# Designing a minibinder against an integrin beta-1-B-like domain

The binder covers a cysteine-rich surface of an integrin beta-1-B-like protein from Bilateria. Short strands and loops form this patch, mixing nonpolar side chains, acidic groups and exposed backbone. The binder is a helical protein of 91 residues that faces the site with helices 1, 3 and 4.

Target sequence: MDKSTDICSNNGDCVCGTCECKKRENPEERYSGKYCECDNFNCDRSNNKLCGGHGRCECRVCYCDANYTGSACDCSLDTSTCLAKNKQICNGRGTCECGVCKCTDPKFQGATCEECPTCPGVCTEHK

Starting binder: PSLRMRQIDQYMKQFIKDDAVREVVLDFMSKLDDEDANVLLSAIYHYKKEGSKSSEASRRQREAIVDIMKERFPKYEADIERIFELLARDN

Backbone model:
């Protein structure tokens, strides 16, 4: 019952007790591992790029470049893009998620939740 | 702790529930340069993502992650084993 049903993970041939992994038409794509269970091309993609272009795919896992995370390395850890001119994250009106402000109240908008189109202005009482 | 380590700690709260486990991880990461620490962070994220699954494929994937980390950090093999043992119990 604990025996694998797929010889060399269906990605290779058992030859003299050792798995010989299949070759891909693209020579940069390869299977690896004792049971050919690993590959470097079946990782998550973002913006139609393997590992979002911010990481390396190894054994179906994206190992992200510094300051990136997420399954496809599409989540920036850098919060500087969320820092408003008032030195607060998202003007104190949202949370910084993956380098992008998520404004808590939908009336606020803009890259750091700096705009409120529906808020009354100081000068609007005469107009 | 550095600004980067605080950012990493805040991010890890999404998938590592035990504060003590996060402290062990952060302490070890402080011994690594930023690139290596981020490689380990990626490994931990994916390990925890697979940890909610009971399939044989998921188990093999988790084992592969640990093996890759041991190969990447051979000087720290015992630390890697300790970290992933703690992560396996953080549910």
């Amino acid at each position: 019952m604990d025996k694998s049903t797929d010889i060399c993970s269906n990605n290779g041939d058992c030859v003299c007790g050792t798995c010989e992994c299949k070759k891909r038409e693209n020579p940069e794509e390869r299977y690896s591992g004792k049971y050919c269970e690993c590959d470097n091309f079946n990782c998550d993609r973002s913006n139609n790029k393997l590992c979002g272009g911010h990481g390396r795919c190894e054994c179906r896992v994206c190992y992200c470049d510094a300051n990136y995370t997420g399954s496809a390395c599409d989540c920036s850890l850098d919060t500087s893009t969320c820092l408003a001119k008032n030195k607060q994250i998202c003007n104190g009106r949202g949370t910084c998620e993956c380098g992008v402000c998520k404004c808590t109240d939908p009336k606020f908008q803009g890259a750091t939740c700096e705009e409120c189109p529906t808020c009354p202005g100081v000068c609007t009482e005469h107009k | 702790p550095s600004l980067r380590m605080r950012q990493i700690d805040q991010y890890m709260k999404q998938f590592i529930k035990d504060d003590a486990v996060r402290e062990v991880v952060l302490d070890f990461m402080s011994k690594l340069d930023d690139e290596d620490a981020n490689v380990l962070l990626s490994a931990i994220y994916h390990y925890k993502k697979e940890g909610s699954k009971s399939s044989e494929a998921s188990r093999r994937q988790r084992e592969a992650i640990v093996d890759i980390m041991k190969e990447r950090f051979p000087k720290y093999e015992a630390d890697i084993e300790r970290i992933f043992e703690l992560l396996a119990r953080d549910n």

Computation, not measurement, supplies every structure and every verdict on whether binding rises, falls or holds. Each trial modifies the best design so far and is compared with it.

## Trial 1: H46→L, Q61→F, I68→Y, M69→T

Changing H46 in helix 3 together with three helix 4 residues is predicted to be severely damaging. In the starting binder, H46 rests against target V61 and S71, Q61 hydrogen-bonds to the target C59 backbone, and I68 and M69 lie against target E58 and Y63, respectively. The variant cannot be placed reliably, so no single substitution can be blamed.

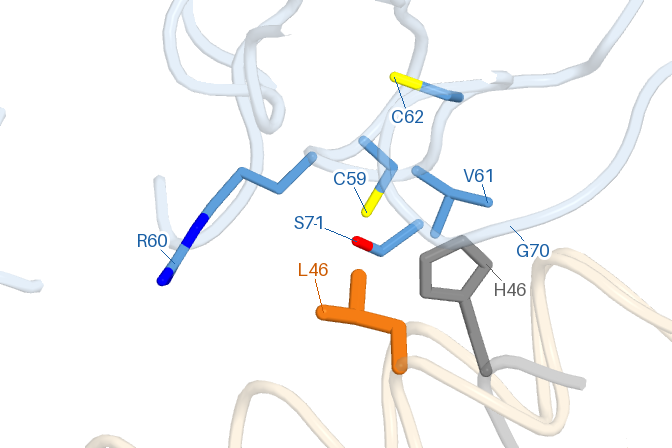
H46→L is shown near target V61, C62 and S71, with the old side chain gray, the new one orange and target residues blue. These views use one predicted model apiece and draw its polar contacts as dashes; the discussion ignores those that don't recur across predictions.

## Trial 2: I8→V, R72→Y

This pair, in helices 1 and 4, is predicted to be tolerated. Valine gives up I8's faint contact with target L77. Tyrosine removes a positive charge near target R56 but only grazes that residue. Relieving the repulsion brings no evident net gain, and the starting design stays.

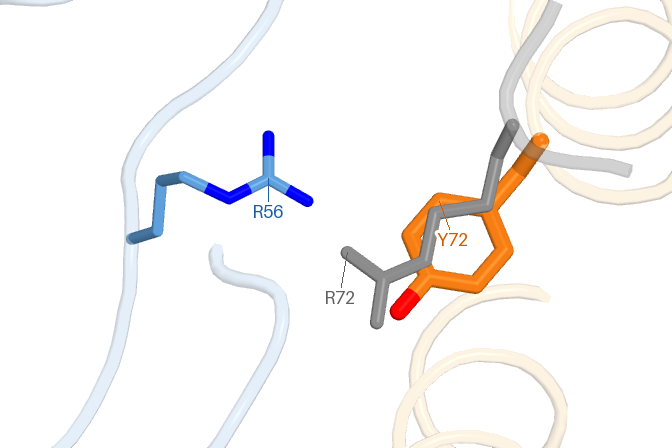
R72→Y is shown beside target R56.

## Trial 3: I8→T, I68→A

The prediction for these substitutions in helices 1 and 4 is damaging. Alanine loses I68's packing against target E58 and merely brushes target Y63, while binder N38 stops packing against target D65. Threonine loses the faint target L77 contact, as valine did harmlessly, so the shortened side chain at 68 is the likelier cause.

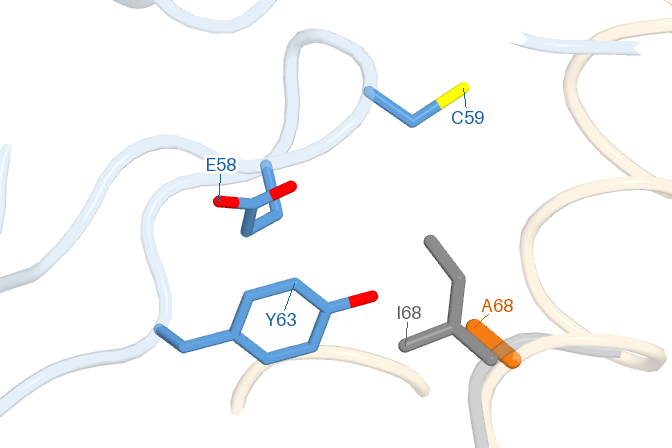
I68→A is shown with target E58, C59 and Y63.

## Trial 4: R4→N, I8→L, I65→M, I68→V

Two changes each in helices 1 and 4 are predicted to be damaging. Asparagine drops R4's light touch on target A66 and N67. L8 and M65 keep their predecessors' contacts with target L77 and V61, but V68 leaves target E58. Binder Y11 also loses target L77, and binder K49 its salt bridge to target D44. A new backbone hydrogen bond from binder R60 to target S4 apparently cannot compensate.

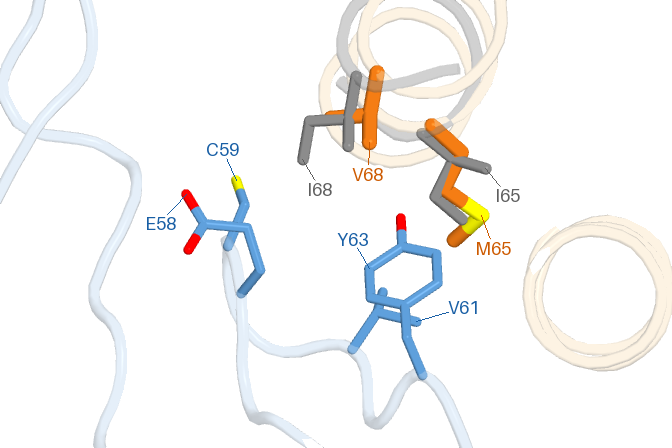
I65→M and I68→V are shown with target E58, C59, V61 and Y63.

## Trial 5: Q7→E, Q61→V

Together, these changes in helices 1 and 4 are predicted to be damaging. Q7's hydrogen bond to target T79 disappears, as does Q61's to the target C59 backbone, leaving only glancing contacts. Glutamate lacks glutamine's donor group and valine has no polar side-chain atoms, which may explain both losses.

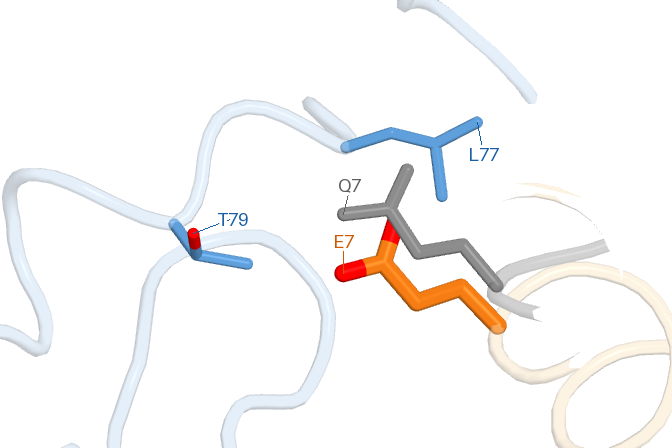
Q7→E is shown beside target L77 and T79.

## Trial 6: Y11→L, S42→E, A64→Y, I65→V

A strongly damaging effect is predicted for this set, which spans helices 1, 3 and 4. Beforehand, Y11 contacts target T69, G70 and L77, while S42 sits against target Y63 and hydrogen-bonds to the target C64 backbone. A64 skims target C59, and I65 meets target V61. No dependable binding arrangement emerges afterward. Crowding by the larger residues at 42 and 64 is one possible reason.

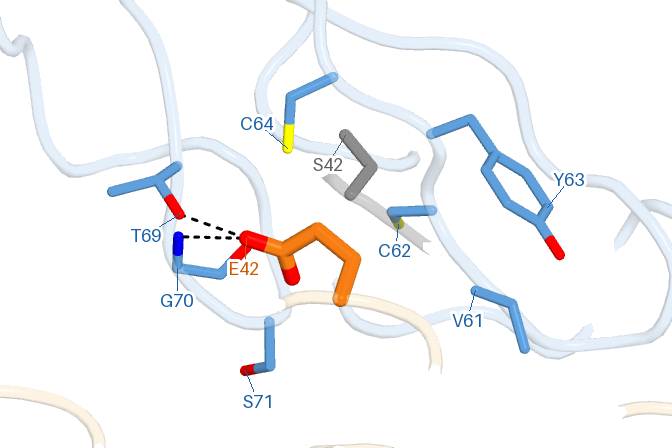
S42→E is shown among target residues including Y63, C64 and T69.

## Trial 7: A43→K, I68→M

These substitutions in helices 3 and 4 are predicted to be highly damaging. The binder settles in a different position. Where A43 lightly touched target Y63, lysine grazes target R60 and V61, and M68 has no lasting contact to replace I68's with target E58. A long, charged side chain may not fit at 43, though it is not tested alone.

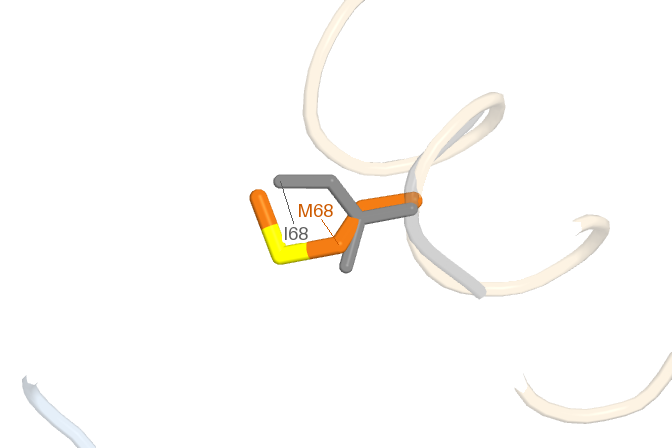
I68→M is shown with the old binder laid onto the new pose and no target residue close enough to draw.

## Trial 8: Y11→F, M12→L, V24→L, S55→D

All four together are predicted to be tolerated. Positions 12, 24 and 55, in helix 1, helix 2 and a loop, make no sustained target contact before or after. In helix 1, F11 keeps its ring against target T69 but loses the hydrogen bonds to target T69 and G70 and the packing with target L77. The ring may therefore matter more than the hydroxyl. The starting design remains the best so far.

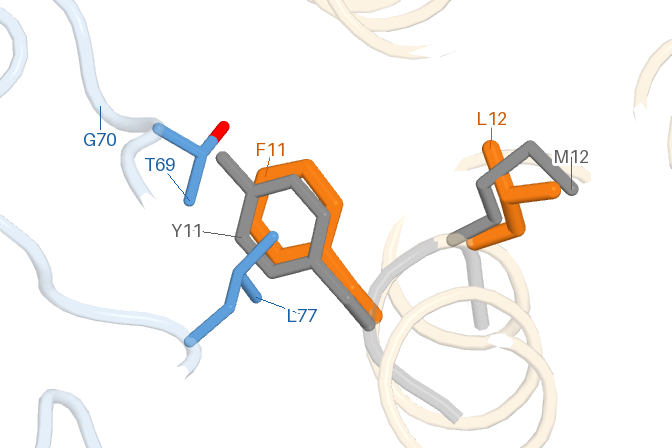
Y11→F and M12→L are shown with target T69, G70 and L77.

## Trial 9: Y11→H, S42→T, I68→V, R72→A

This combination across helices 1, 3 and 4 is predicted to be damaging. H11 retains target T69 and L77 but loses the bond to target G70. T42 keeps the target C64 backbone bond while its packing shifts from target Y63 to C64 and T69. V68 trades target E58 for Y63, and A72 removes the like charge near target R56. Binder K49 loses its salt bridge, but binder A43, H46 and Q61 gain contacts, so the contacts do not clearly explain the decline.

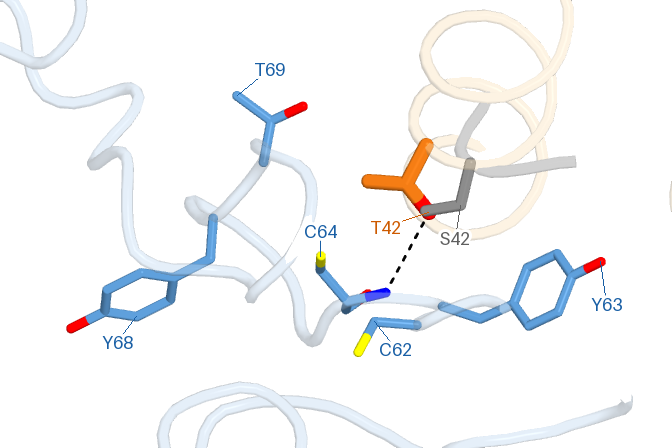
S42→T is shown with target Y63, C64, T69 and their neighbors.

## Trial 10: H46→Y, M69→F

Placing these aromatic residues in helices 3 and 4 is predicted to be damaging. Y46 preserves histidine's packing and adds hydrogen bonds to target D44 and the target S71 backbone. However, F69 loses methionine's contact with target Y63, and binder Y11 and Y45 lose target L77 and G70, respectively, despite gains elsewhere. Flexible methionine may fit against Y63 better than a rigid ring does.

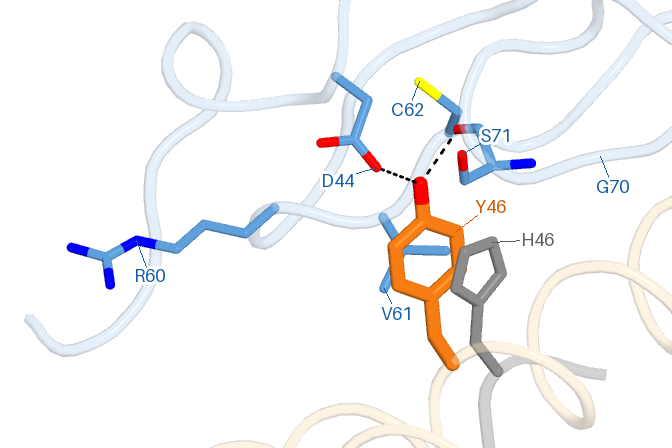
H46→Y is shown with target residues including D44, V61 and S71.

## Trial 11: D34→I, N38→Q, R60→T, I68→Y

Predictions class these changes in helices 3 and 4 as damaging. N38 hydrogen-bonds to the backbone of target C64, D65 and Y68, whereas the longer glutamine keeps only the Y68 bond, perhaps because it overreaches. I34 loses a faint contact with target A66, and T60 brushes target E37 instead of S9. Y68 in the binder keeps target E58 and adds Y63, which makes position 38 a likelier suspect.

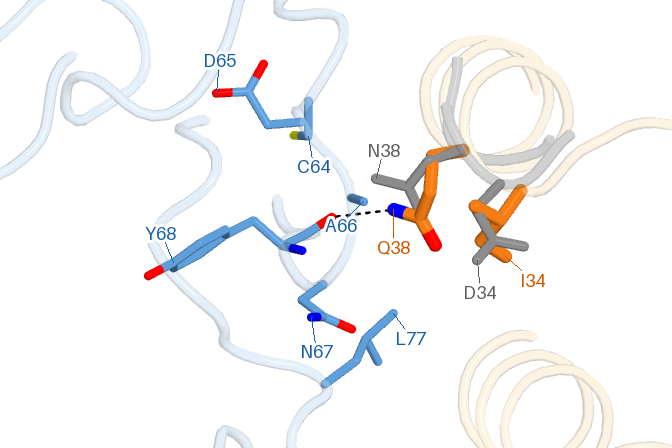
N38→Q and D34→I are shown with target C64, D65, A66 and Y68.

## Trial 12: K31→T, A57→E

These changes in helices 2 and 4 are predicted to be tolerated. Neither position engages the target consistently in either form, which fits the unchanged outcome. The starting design is still the best so far.

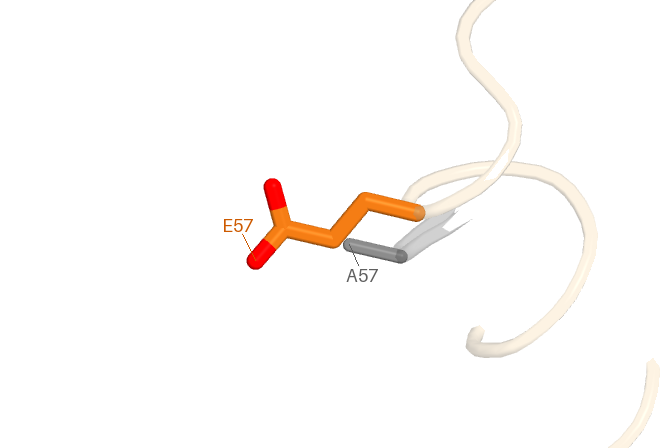
A57→E is shown with no target residue near enough to draw.

## Trial 13: I16→V, I65→R

This pair is predicted to be advantageous and is carried forward. Loop position 16 stays out of contact. In helix 4, R65 keeps isoleucine's packing against target V61 and adds both packing and a backbone hydrogen bond at target C59. Arginine's nonpolar stem and donor-rich tip suit such a site, making it the probable contributor.

Binder H46 gains a bond to the target C62 backbone, and binder R60 gains bonds to target D6 and S9. Binder Q61 switches from the target C59 backbone to that of E37, while binder Y45 loses target G70 and binder K49 its salt bridge.

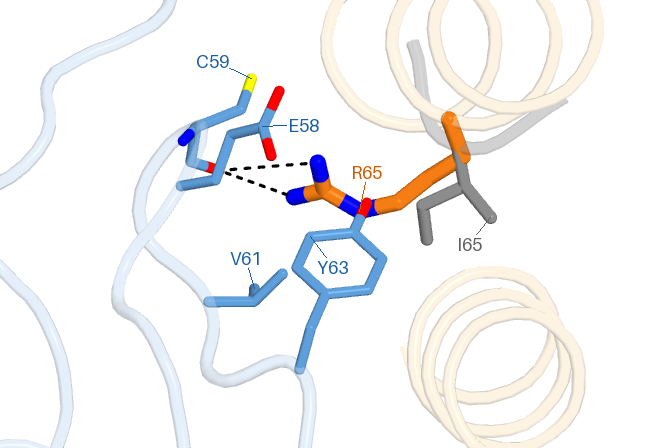
I65→R is shown with target E58, C59, V61 and Y63.

## Trial 14: Q61→L, D79→L

The two leucines are predicted to be tolerated. In helix 4, L61 replaces glutamine's hydrogen bond to the target E37 backbone with packing against the same residue, apparently an even exchange. Position 79 in helix 5 stays clear of the target. Neither substitution is kept.

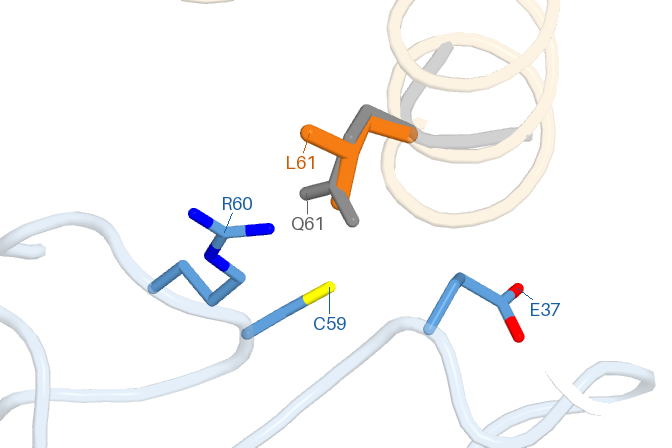
Q61→L is shown with target E37, C59 and R60.

## Trial 15: Y11→S, H46→F

For this pair in helices 1 and 3, the predicted effect is severely damaging. Y11 had lain against target T69 and L77 and bonded to target G70, while H46 had met target V61 and S71 and bonded to target C62. The variant has no trustworthy placement. Serine removes a ring and phenylalanine removes hydrogen-bonding ability, and either could be responsible.

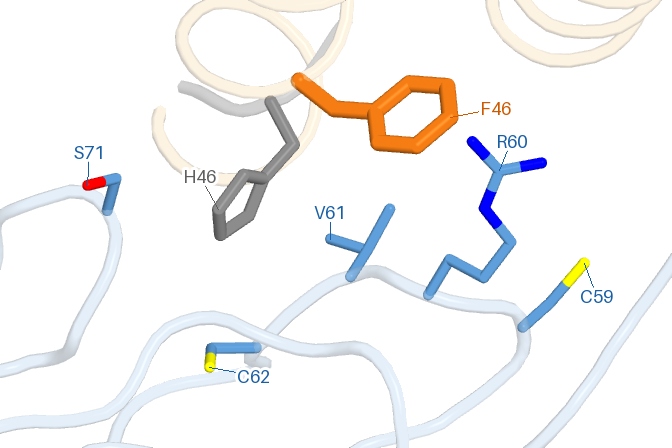
H46→F is shown with target residues including V61, C62 and S71.

## Trial 16: Q10→L, E35→Q, N38→S, K49→R

These four substitutions are predicted to be advantageous and join the best design so far. In helix 1, L10 reaches target T95, where glutamine made no stable contact. In helix 3, Q35 newly packs against target D65 and hydrogen-bonds to the backbone of target C64 and A66. A neutral amide can donate to backbone carbonyls and plausibly suits the acidic D65 better than glutamate does.

The smaller S38 keeps the backbone bonds to target C64 and D65 but loses the one to Y68, and R49 remains peripheral. Binder Q7 gains a bond to target C96, while binder Y11, H46 and R60 each lose a contact. The benefit cannot be assigned to any one change.

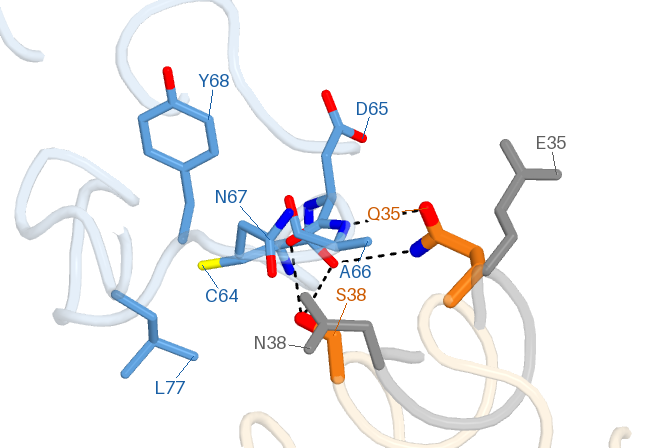
N38→S and E35→Q are shown with target C64, D65, A66 and Y68.

## Trial 17: R4→L, Q61→L

This pair is predicted to be advantageous and is kept. In helix 1, R4 only skimmed target A66 and N67, whereas L4 makes a hydrophobic contact with target L77. In helix 4, L61 again exchanges a hydrogen bond for packing against target E37. That exchange brought no gain in trial 14, which points toward L4, although the background differs.

Binder S38 moves its backbone bonding from target C64 and D65 to N67. Binder Q35 and L41 gain packing against target A66 and T69, respectively, and binder R65 loses a bond to target Y63.

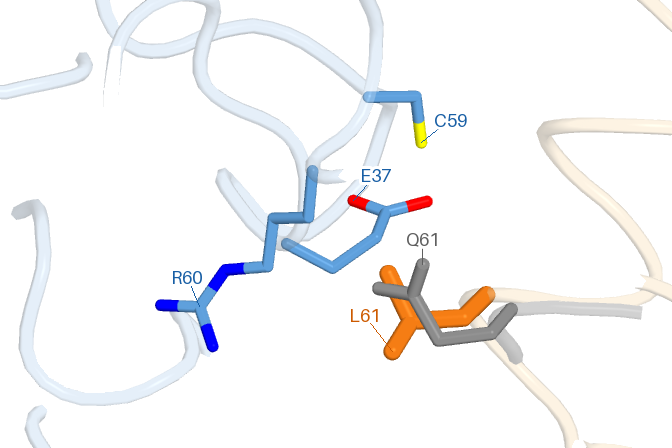
Q61→L is shown beside target E37, C59 and R60.

## The resulting design

The best design overall combines trials 13, 16 and 17. It is predicted to bind far better than the starting design, and its interface is modelled with confidence.

Final binder: PSLLMRQIDLYMKQFVKDDAVREVVLDFMSKLDDQDASVLLSAIYHYKREGSKSSEASRRLREARVDIMKERFPKYEADIERIFELLARDN

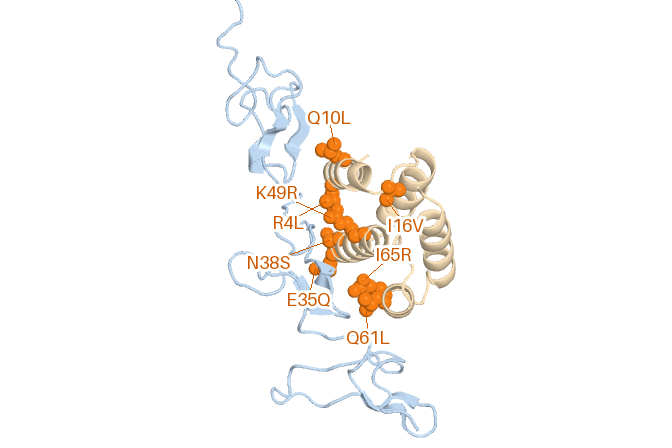
The whole final complex is shown with the target pale blue, the binder pale orange and the side chains that differ from the start as orange spheres.

## What this target wants from a binder

The predictions favor hydrogen bonds to exposed target backbone, surrounded by close packing. In binder helix 1, that means leucine at 4 against target L77, glutamine at 7 near target T79 and C96, and an aromatic ring at 11 against target T69. In helix 3, they favor a neutral amide at 35 and small polar residues at 38 and 42 along target Y63 to N67, with histidine at 46 against target V61, C62 and S71.

In helix 4, the favored design has arginine at 60 reaching target D6, I7 and S9, leucine at 61 against target E37, and arginine at 65 against target C59 and V61. Isoleucine at 68 and methionine at 69 cover target E58 and Y63.

The predictions argue against removing the ring at binder position 11, enlarging 38, 42 or 43, shrinking 68, replacing H46 or M69, and putting an acid at 7. Because substitutions were always tested in groups, these preferences are inferences rather than isolated effects.